User: The target is a DUF402 domain-containing protein.

Target sequence: MLTPGAIYRFKRTNELRYYRAARTPSGVDFLYPISVNGSRIADRHPSGRRYVLLYFMTRWGKFAVGGYWLDPRKMFERAYVTDATPQDLELVTEDLADLPAVDAELDNILNRADIELDMEVWGSLLEP

Starting minibinder: MSKVEEYKKEIKELMKETDKLADEVMEKVKSKKAKNYVHIADIYLADIKYNLPKIKSEKQLKKIIKLLKMVIKTLKDYLQ

Here is the predicted structure of the unmutated complex.
């Protein structure tokens, strides 16, 4: 179980990426990336559009990973399941203010975005 | 009872069965493909549960019923 608003990192990665926990309106815990010290959190799709990966925690403690376009701000069809579990997470701090040089504007975008699950996106992945 | 209410009742019953079968797959089946399918279905079920009270379209409800029946069949196939 994740603590909403708390900051986590994955223990075994060489990349220093921080994630903040939140919860969808449907009650699904997820992680979104935050920028610390100007770190890049977005990847570039072959179409040239920028996106982030969101990690949605299932009831069995795995993460279903979904893509989230930064422009427009909506989910897209990029779902897979990672081997990562909540045990692979390390709590960094419960207070965002403890981190140096956080990009507050980017965090506000992702934290305030109505990050909703998209029935059409997730449903399409269940069709044969 | 209206058609919308009938469809929502059926969806709730299908979700309950899907939930049970998903637990069985996670307990009994070793296939990574099957387990990944169940994890994705879990996210879908959460989304339906939240949105169901707000849906008024018979067409949308019938689409959800069709998909849930397909998911149930797929989960049963994994359990064989």
């Amino acid at each position: 179980m994740l603590t909403p608003g708390a900051i986590y990192r994955f223990k075994r990665t060489n990349e220093l990426r921080y994630y903040r926990a939140a919860r969808t309106p449907s009650g699904v815990d997820f992680l979104y990336p935050i920028s610390v010290n100007g770190s890049r959190i977005a990847d570039r799709h072959p179409s040239g559009r920028r996106y982030v990966l969101l990690y949605f925690m299932t009831r069995w403690g795995k993460f279903a990973v979904g893509g989230y376009w930064l422009d427009p701000r909506k989910m897209f069809e990029r779902a897979y399941v990672t081997d990562a579990t909540p045990q692979d997470l390390e709590l960094v701090t419960e207070d965002l203010a403890d981190l140096p040089a956080v990009d507050a504007e980017l965090d506000n975008i992702l934290n305030r975005a109505d990050i909703e699950l998209d029935m059409e996106v997730w449903g399409s992945l269940l069709e044969p | 009872m209206s058609k919308v209410e009938e469809y929502k009742k059926e969806i709730k019953e299908l979700m309950k069965e899907t939930d049970k079968l998903a637990d069985e797959v996670m307990e009994k089946v070793k296939s990574k493909k099957a387990k990944n399918y169940v994890h994705i279905a879990d996210i879908y079920l959460a989304d339906i549960k939240y949105n169901l009270p707000k849906i008024k379209s018979e067409k949308q409800l019938k689409k959800i019923i069709k998909l849930l029946k397909m998911v149930i069949k797929t989960l049963k196939d994994y359990l064989q």

The structures and binding changes discussed here are computed predictions rather than experimental observations.

The first round makes N36A and A46P in the binder's second helix. How does it fare?

Expert: It ranks far worse, so the start remains the working design. N36 rests against the target's V81, which alanine hardly reaches. Proline sits closer to target V28, but binder D47 loses its hydrogen bond to the backbone of target M119. Either swap could be responsible.

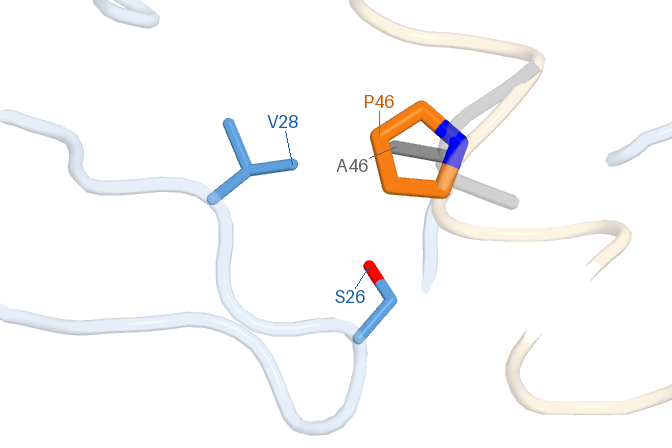
A46P beside target S26 and V28, with the old side chain gray, the new one orange and target residues blue. Here and below, any dashes link polar atoms that lie close in one sampled model; the description keeps to bonds found in a majority of the models.

User: What about N36Y and I40F, on the same helix?

Expert: The pair is far inferior by the score. Binder N36 meets target V81, while I40 nestles against the target's hydrophobic W122, L125 and L126. Aromatic rings may be too bulky here, but the variant has no reliably predicted placement to confirm that.

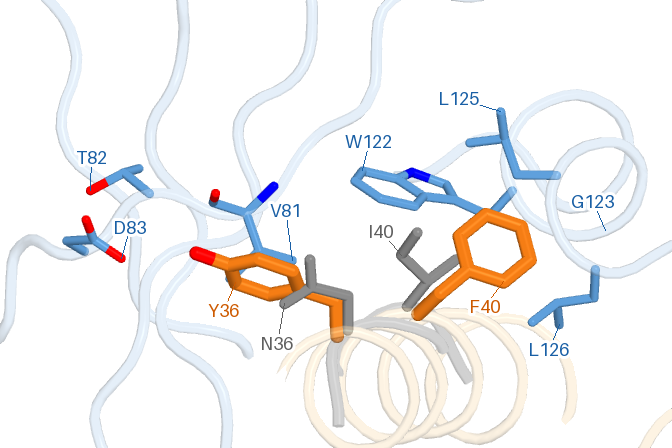
I40F and N36Y, overlaid on the earlier pose, near target V81, W122, L125 and L126.

User: And D42E in helix 2 with L67M in helix 3?

Expert: That ranks far worse. Binder D42 lies against the target's T58, R59 and W60, forming a salt bridge with R59 and a hydrogen bond to its backbone. Binder L67 covers target G123. Glutamate keeps the charge but may overshoot the aspartate's geometry, although the new pose is uncertain and L67M could contribute.

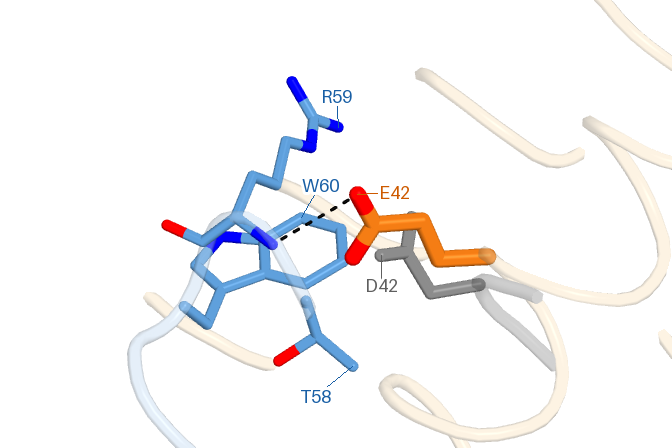
D42E beside target T58, R59 and W60.

User: Suppose D23T in helix 1 and Y44D in helix 2 join K63H and L67P in helix 3.

Expert: The result is far inferior by the score, with no dependable pose. Binder Y44 spreads over target M119, W122, G123 and L126, a nonpolar patch that probably disfavors a charge. Proline may also distort helix 3, and K63H removes the lysine paired with target E120. Binder D23 only grazes the target in the working design.

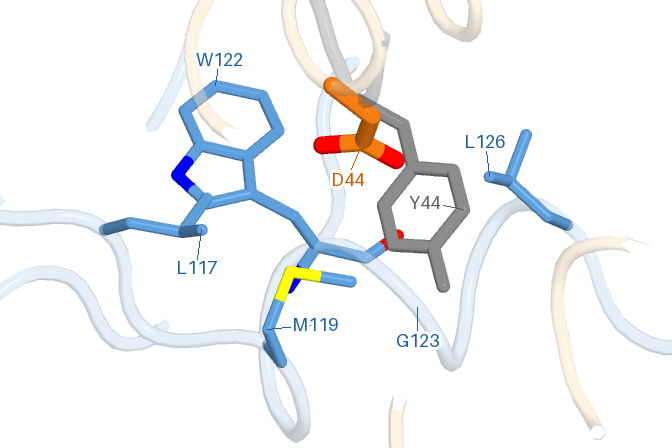
Y44D among target L117, M119, W122, G123 and L126.

User: How does Y44D do with I40V instead?

Expert: It also ranks far worse, and its placement is unresolved. Both swaps withdraw hydrophobic surface from the target's W122 and L126. Y44D is a suspect because it recurs, though it never appears alone.

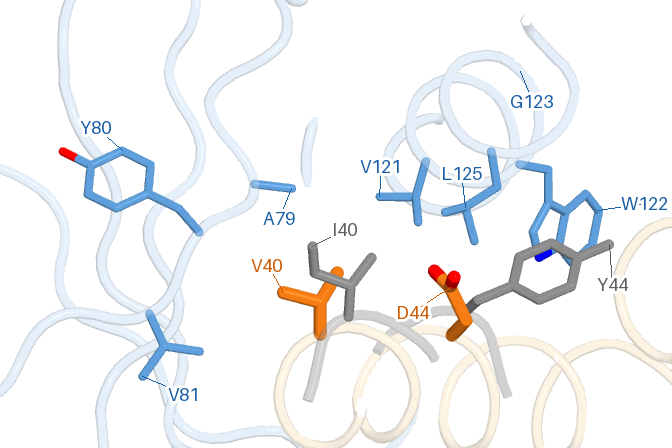
Y44D and I40V near target V81, W122, G123 and L125.

User: What happens with the helix 2 neighbors A41N and D42L?

Expert: By the score, they are far inferior. Asparagine puts a polar group where alanine touches target L126, and leucine cannot supply aspartate's salt bridge to target R59. Both look like chemical mismatches, though there is no trustworthy pose to check.

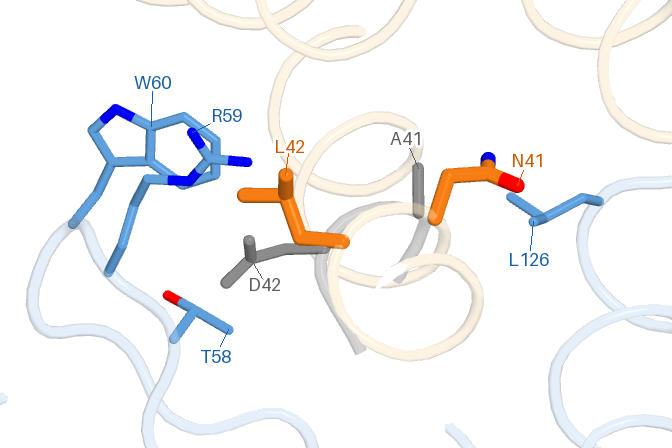
D42L and A41N, overlaid on the earlier pose, with target T58, R59, W60 and L126.

User: What about V38A and D47Q, also in helix 2?

Expert: This pair ranks better and becomes the working design. Alanine still touches target W60. Glutamine keeps aspartate's contacts with target L117 and M119, adds W122, and hydrogen-bonds to the backbone of L117 and D118 instead of M119. A longer, neutral side chain plausibly suits this partly hydrophobic spot. In helix 1, binder D19 gains a backbone hydrogen bond with target R59, and D23 a hydrogen bond to target W60. Neither swap can be credited alone.

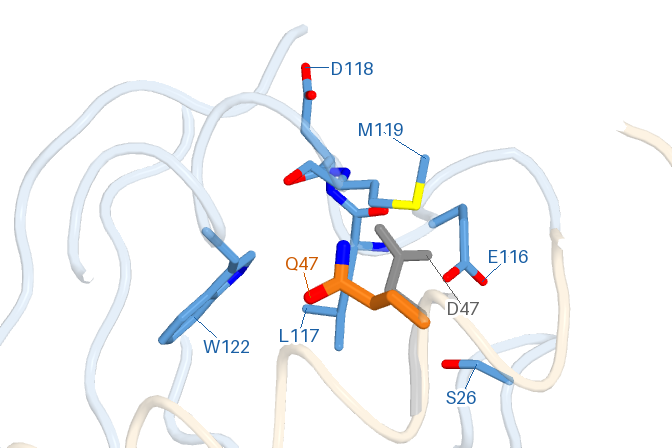
D47Q beside target L117, D118, M119 and W122.

User: From there, how do A22E in helix 1 and A38Q in helix 2 fare?

Expert: They rank far worse. Both new residues touch target W60, as the alanines do, and glutamate adds a salt bridge to target R59. However, the newly gained hydrogen bonds of binder D19 and D23 disappear, and D42 loses contact with target T58. The longer polar side chains may disturb the fit around this loop.

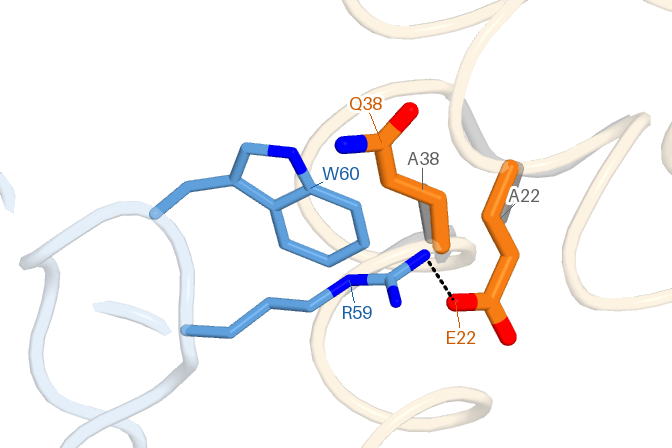
A22E and A38Q beside target R59 and W60.

User: And I43A and Y44L in helix 2, with L67R and V71Y in helix 3?

Expert: The combination is far inferior by the score and cannot be placed with confidence. In the working design, I43 meets target T58 and W122, while Y44, L67 and V71 gather around target L126. Shrinking the helix 2 residues while adding charge and bulk on helix 3 probably disrupts that cluster.

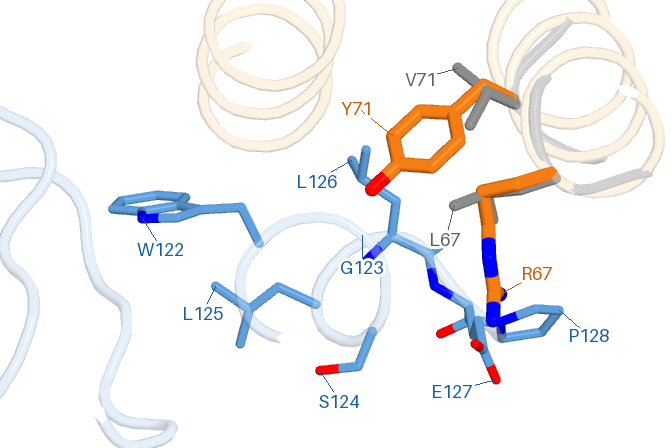
L67R and V71Y, overlaid on the earlier pose, near target G123, L126 and P128.

User: What do H39M and Y50L in helix 2 do?

Expert: They rank far worse. Methionine keeps histidine's contacts with target T58, W60, K62 and V81 but loses the hydrogen bond to T58. Leucine, like tyrosine, lies against target P25 and S26. Binder A38 also parts from target W60, and D42 from target T58. The missing hydrogen bond is a plausible cause, though the lost tyrosine ring may matter too.

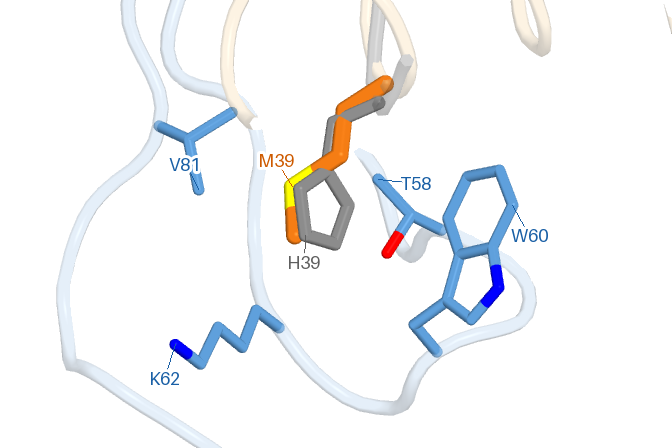
H39M among target T58, W60, K62 and V81.

User: How about H39N with A46P, on that same helix?

Expert: This variant is superior by the score, and both swaps carry forward. Asparagine preserves histidine's contacts, including the hydrogen bond to target T58, supporting the idea that this bond matters. Proline settles against target V28, which alanine only brushes. Binder I43 gains target F56 and A64, although Q47 loses its bond to the target's L117 backbone. Since A46P also appears in the first round, proline is evidently tolerated in at least some settings.

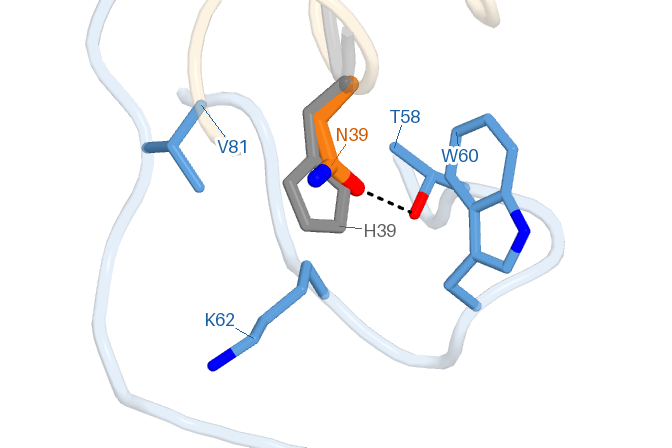
H39N among target T58, W60, K62 and V81.

User: What follows from A38L and I43R in helix 2?

Expert: The design ranks far worse. Arginine stays against target F56 and W122 but loses isoleucine's contacts with T58 and A64, and burying its charge is probably costly. Leucine still touches target W60, yet binder D19 and D23 lose their hydrogen bonds to that loop, and N39 leaves target K62.

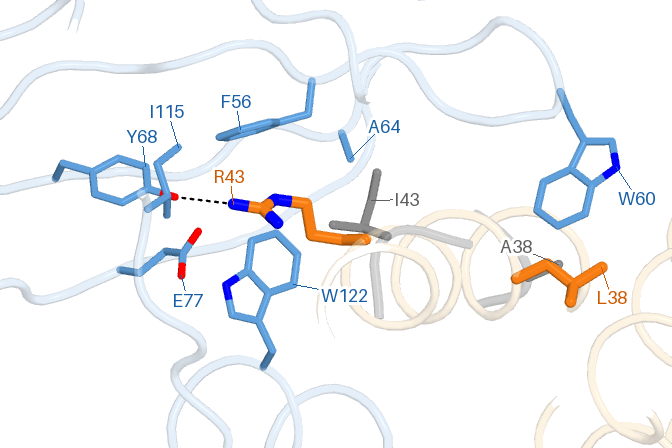
I43R and A38L near target F56, W60, A64 and W122.

User: And D42R with Q47F, again in helix 2?

Expert: These are far inferior by the score, with no clear bound arrangement. D42R puts a positive charge where aspartate pairs with the target's positive R59, so repulsion is likely. Phenylalanine's side chain cannot replace glutamine's hydrogen bond, which in the working design goes to the backbone of target M119.

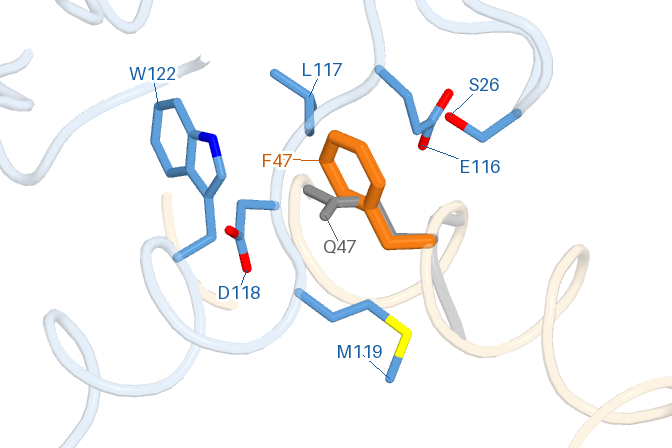
Q47F, overlaid on the earlier pose, near target L117, M119 and W122.

User: What about A38I in helix 2 and L67V in helix 3?

Expert: That round ranks far worse. Valine keeps leucine's contact with target G123 but trades L126 for M119. Isoleucine still meets target W60, while binder N39 loses target W60 and K62, and D19 its backbone hydrogen bond with target R59. Together with the glutamine and leucine variants, this suggests that binder position 38 prefers a small residue, though each has a companion swap.

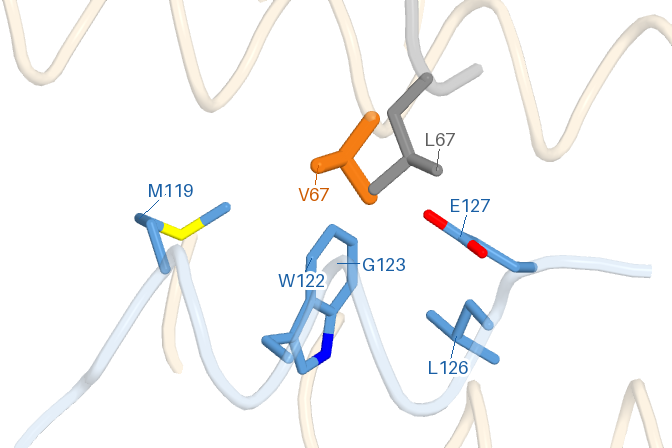
L67V near target M119, G123 and L126.

User: How do D23V, I43V, K63N and L67Q fare, spread across all three helices?

Expert: They rank about the same, so the working design stays. V23 gives up aspartate's salt bridge to target R59 and hydrogen bond to W60. V43 keeps target F56 and W122, exchanging T58 and A64 for L117. N63 loses the salt bridge to target E120, and Q67 keeps target G123 but not L126. Binder A22 and A38 also leave target W60. The contacts do not explain why these losses cost so little.

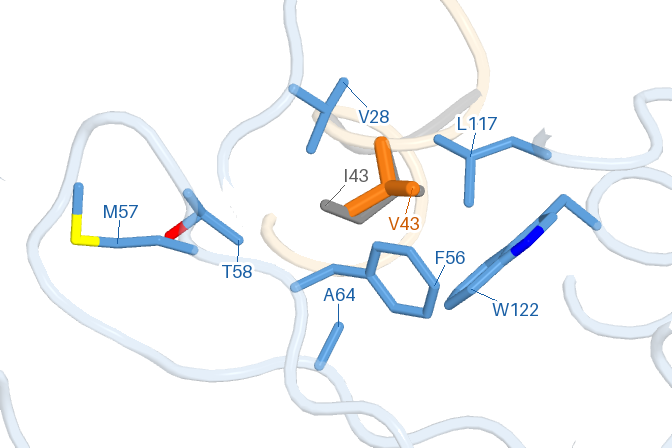
I43V among target F56, T58, A64, L117 and W122.

User: What about D19E in helix 1, A38V and I43Y in helix 2, and M70W in helix 3?

Expert: By the score this is far inferior, and the pose is unreliable. Every swap enlarges an interface residue: D19 faces target R59, A38 target W60, I43 the pocket by target F56 and W122, and M70 target P128. Crowding is a reasonable guess.

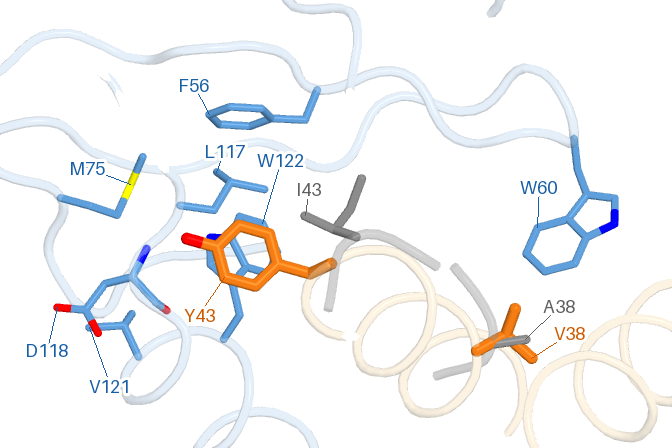
I43Y and A38V, overlaid on the earlier pose, near target F56, W60 and W122.

User: And E6K and A22M in helix 1, Y44M in helix 2, and D77K in helix 3?

Expert: This set ranks better and becomes the working design. M22 offers target W60 a larger nonpolar partner than alanine. M44 keeps tyrosine's contacts with target W122 and L126 while releasing M119 and G123. Its flexibility may let neighbors resettle: binder I40 trades target W122 for A79, N51 gains target L117, and L67 gains target M119. Binder D19 and D23 lose their hydrogen bonds, so those seem dispensable. Positions 6 and 77 make no lasting target contact before or after, but their charge reversals could still contribute.

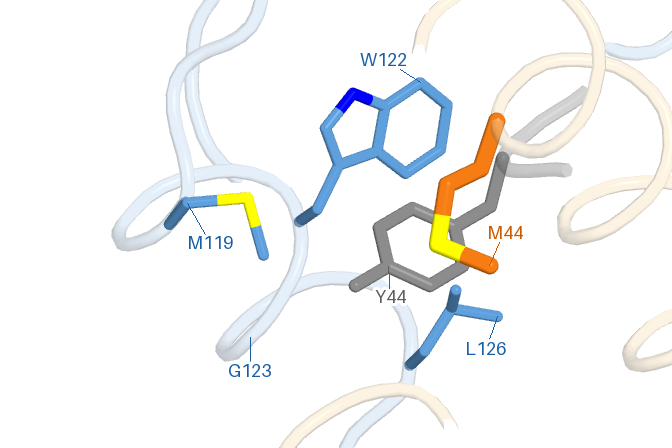
Y44M beside target M119, W122, G123 and L126.

User: What happens with I43E in helix 2 and K63I in helix 3?

Expert: The pair ranks far worse. Binder position 63 touches target M119 either way. Glutamate loses isoleucine's contact with target A64 and sets a charge against F56 and W122. As with arginine earlier, the likely problem is burying a charge in a hydrophobic pocket.

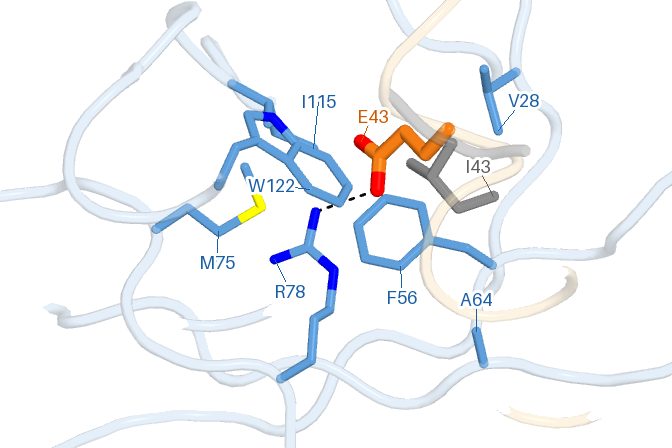
I43E near target F56, A64 and W122.

User: How about N36I and I40F in helix 2?

Expert: They are inferior by the score and are not kept. Isoleucine retains asparagine's contact with target V81. Phenylalanine keeps target A79 but leaves V81 and L126 for A64, V65 and Y80. Binder K32 loses its salt bridge to target D83, N39 its contact with target K62, and A41 its contact with target L126, suggesting that the ring displaces the helix.

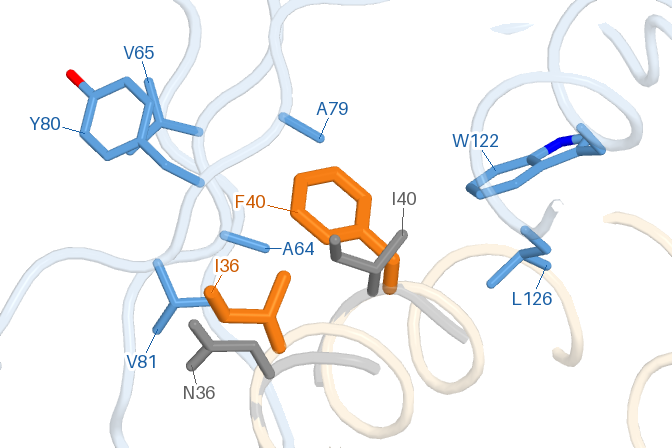
I40F and N36I near target A64, V65, A79, Y80, V81 and L126.

User: Which design is best overall?

Expert: The working design carrying E6K, A22M, V38A, H39N, Y44M, A46P, D47Q and D77K. It ranks far better than the start, and its interface is predicted with confidence.

Final sequence: MSKVEKYKKEIKELMKETDKLMDEVMEKVKSKKAKNYANIADIMLPQIKYNLPKIKSEKQLKKIIKLLKMVIKTLKKYLQ

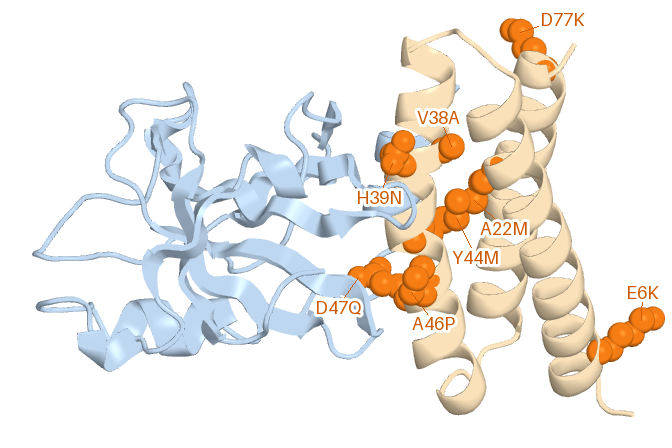
The final complex, with the target pale blue, the binder pale orange and side chains that differ from the start as orange spheres.

User: What does this target want from a binder?

Expert: The predictions favor an interface carried by helix 2, though individual preferences are inferred from combined swaps. Its polar anchors are N39, hydrogen-bonded to target T58, and D42, paired with target R59. Neutral Q47 ends up hydrogen-bonded to target W122 and the I115 backbone.

Between them, the predictions favor moderately sized hydrophobic residues: I40 against target A79, V81 and L126, I43 against target F56, A64 and W122, and M44 against target W122 and L126. Binder M22, M26 and a small A38 surround target W60, while L67, M70 and V71 cover the target's C-terminal stretch.

They disfavor charges at binder positions 43 and 44, aromatic rings at 40 and 43, and bulk at 38. They also argue against losing the hydrogen bond at 39 or replacing D42, even with glutamate.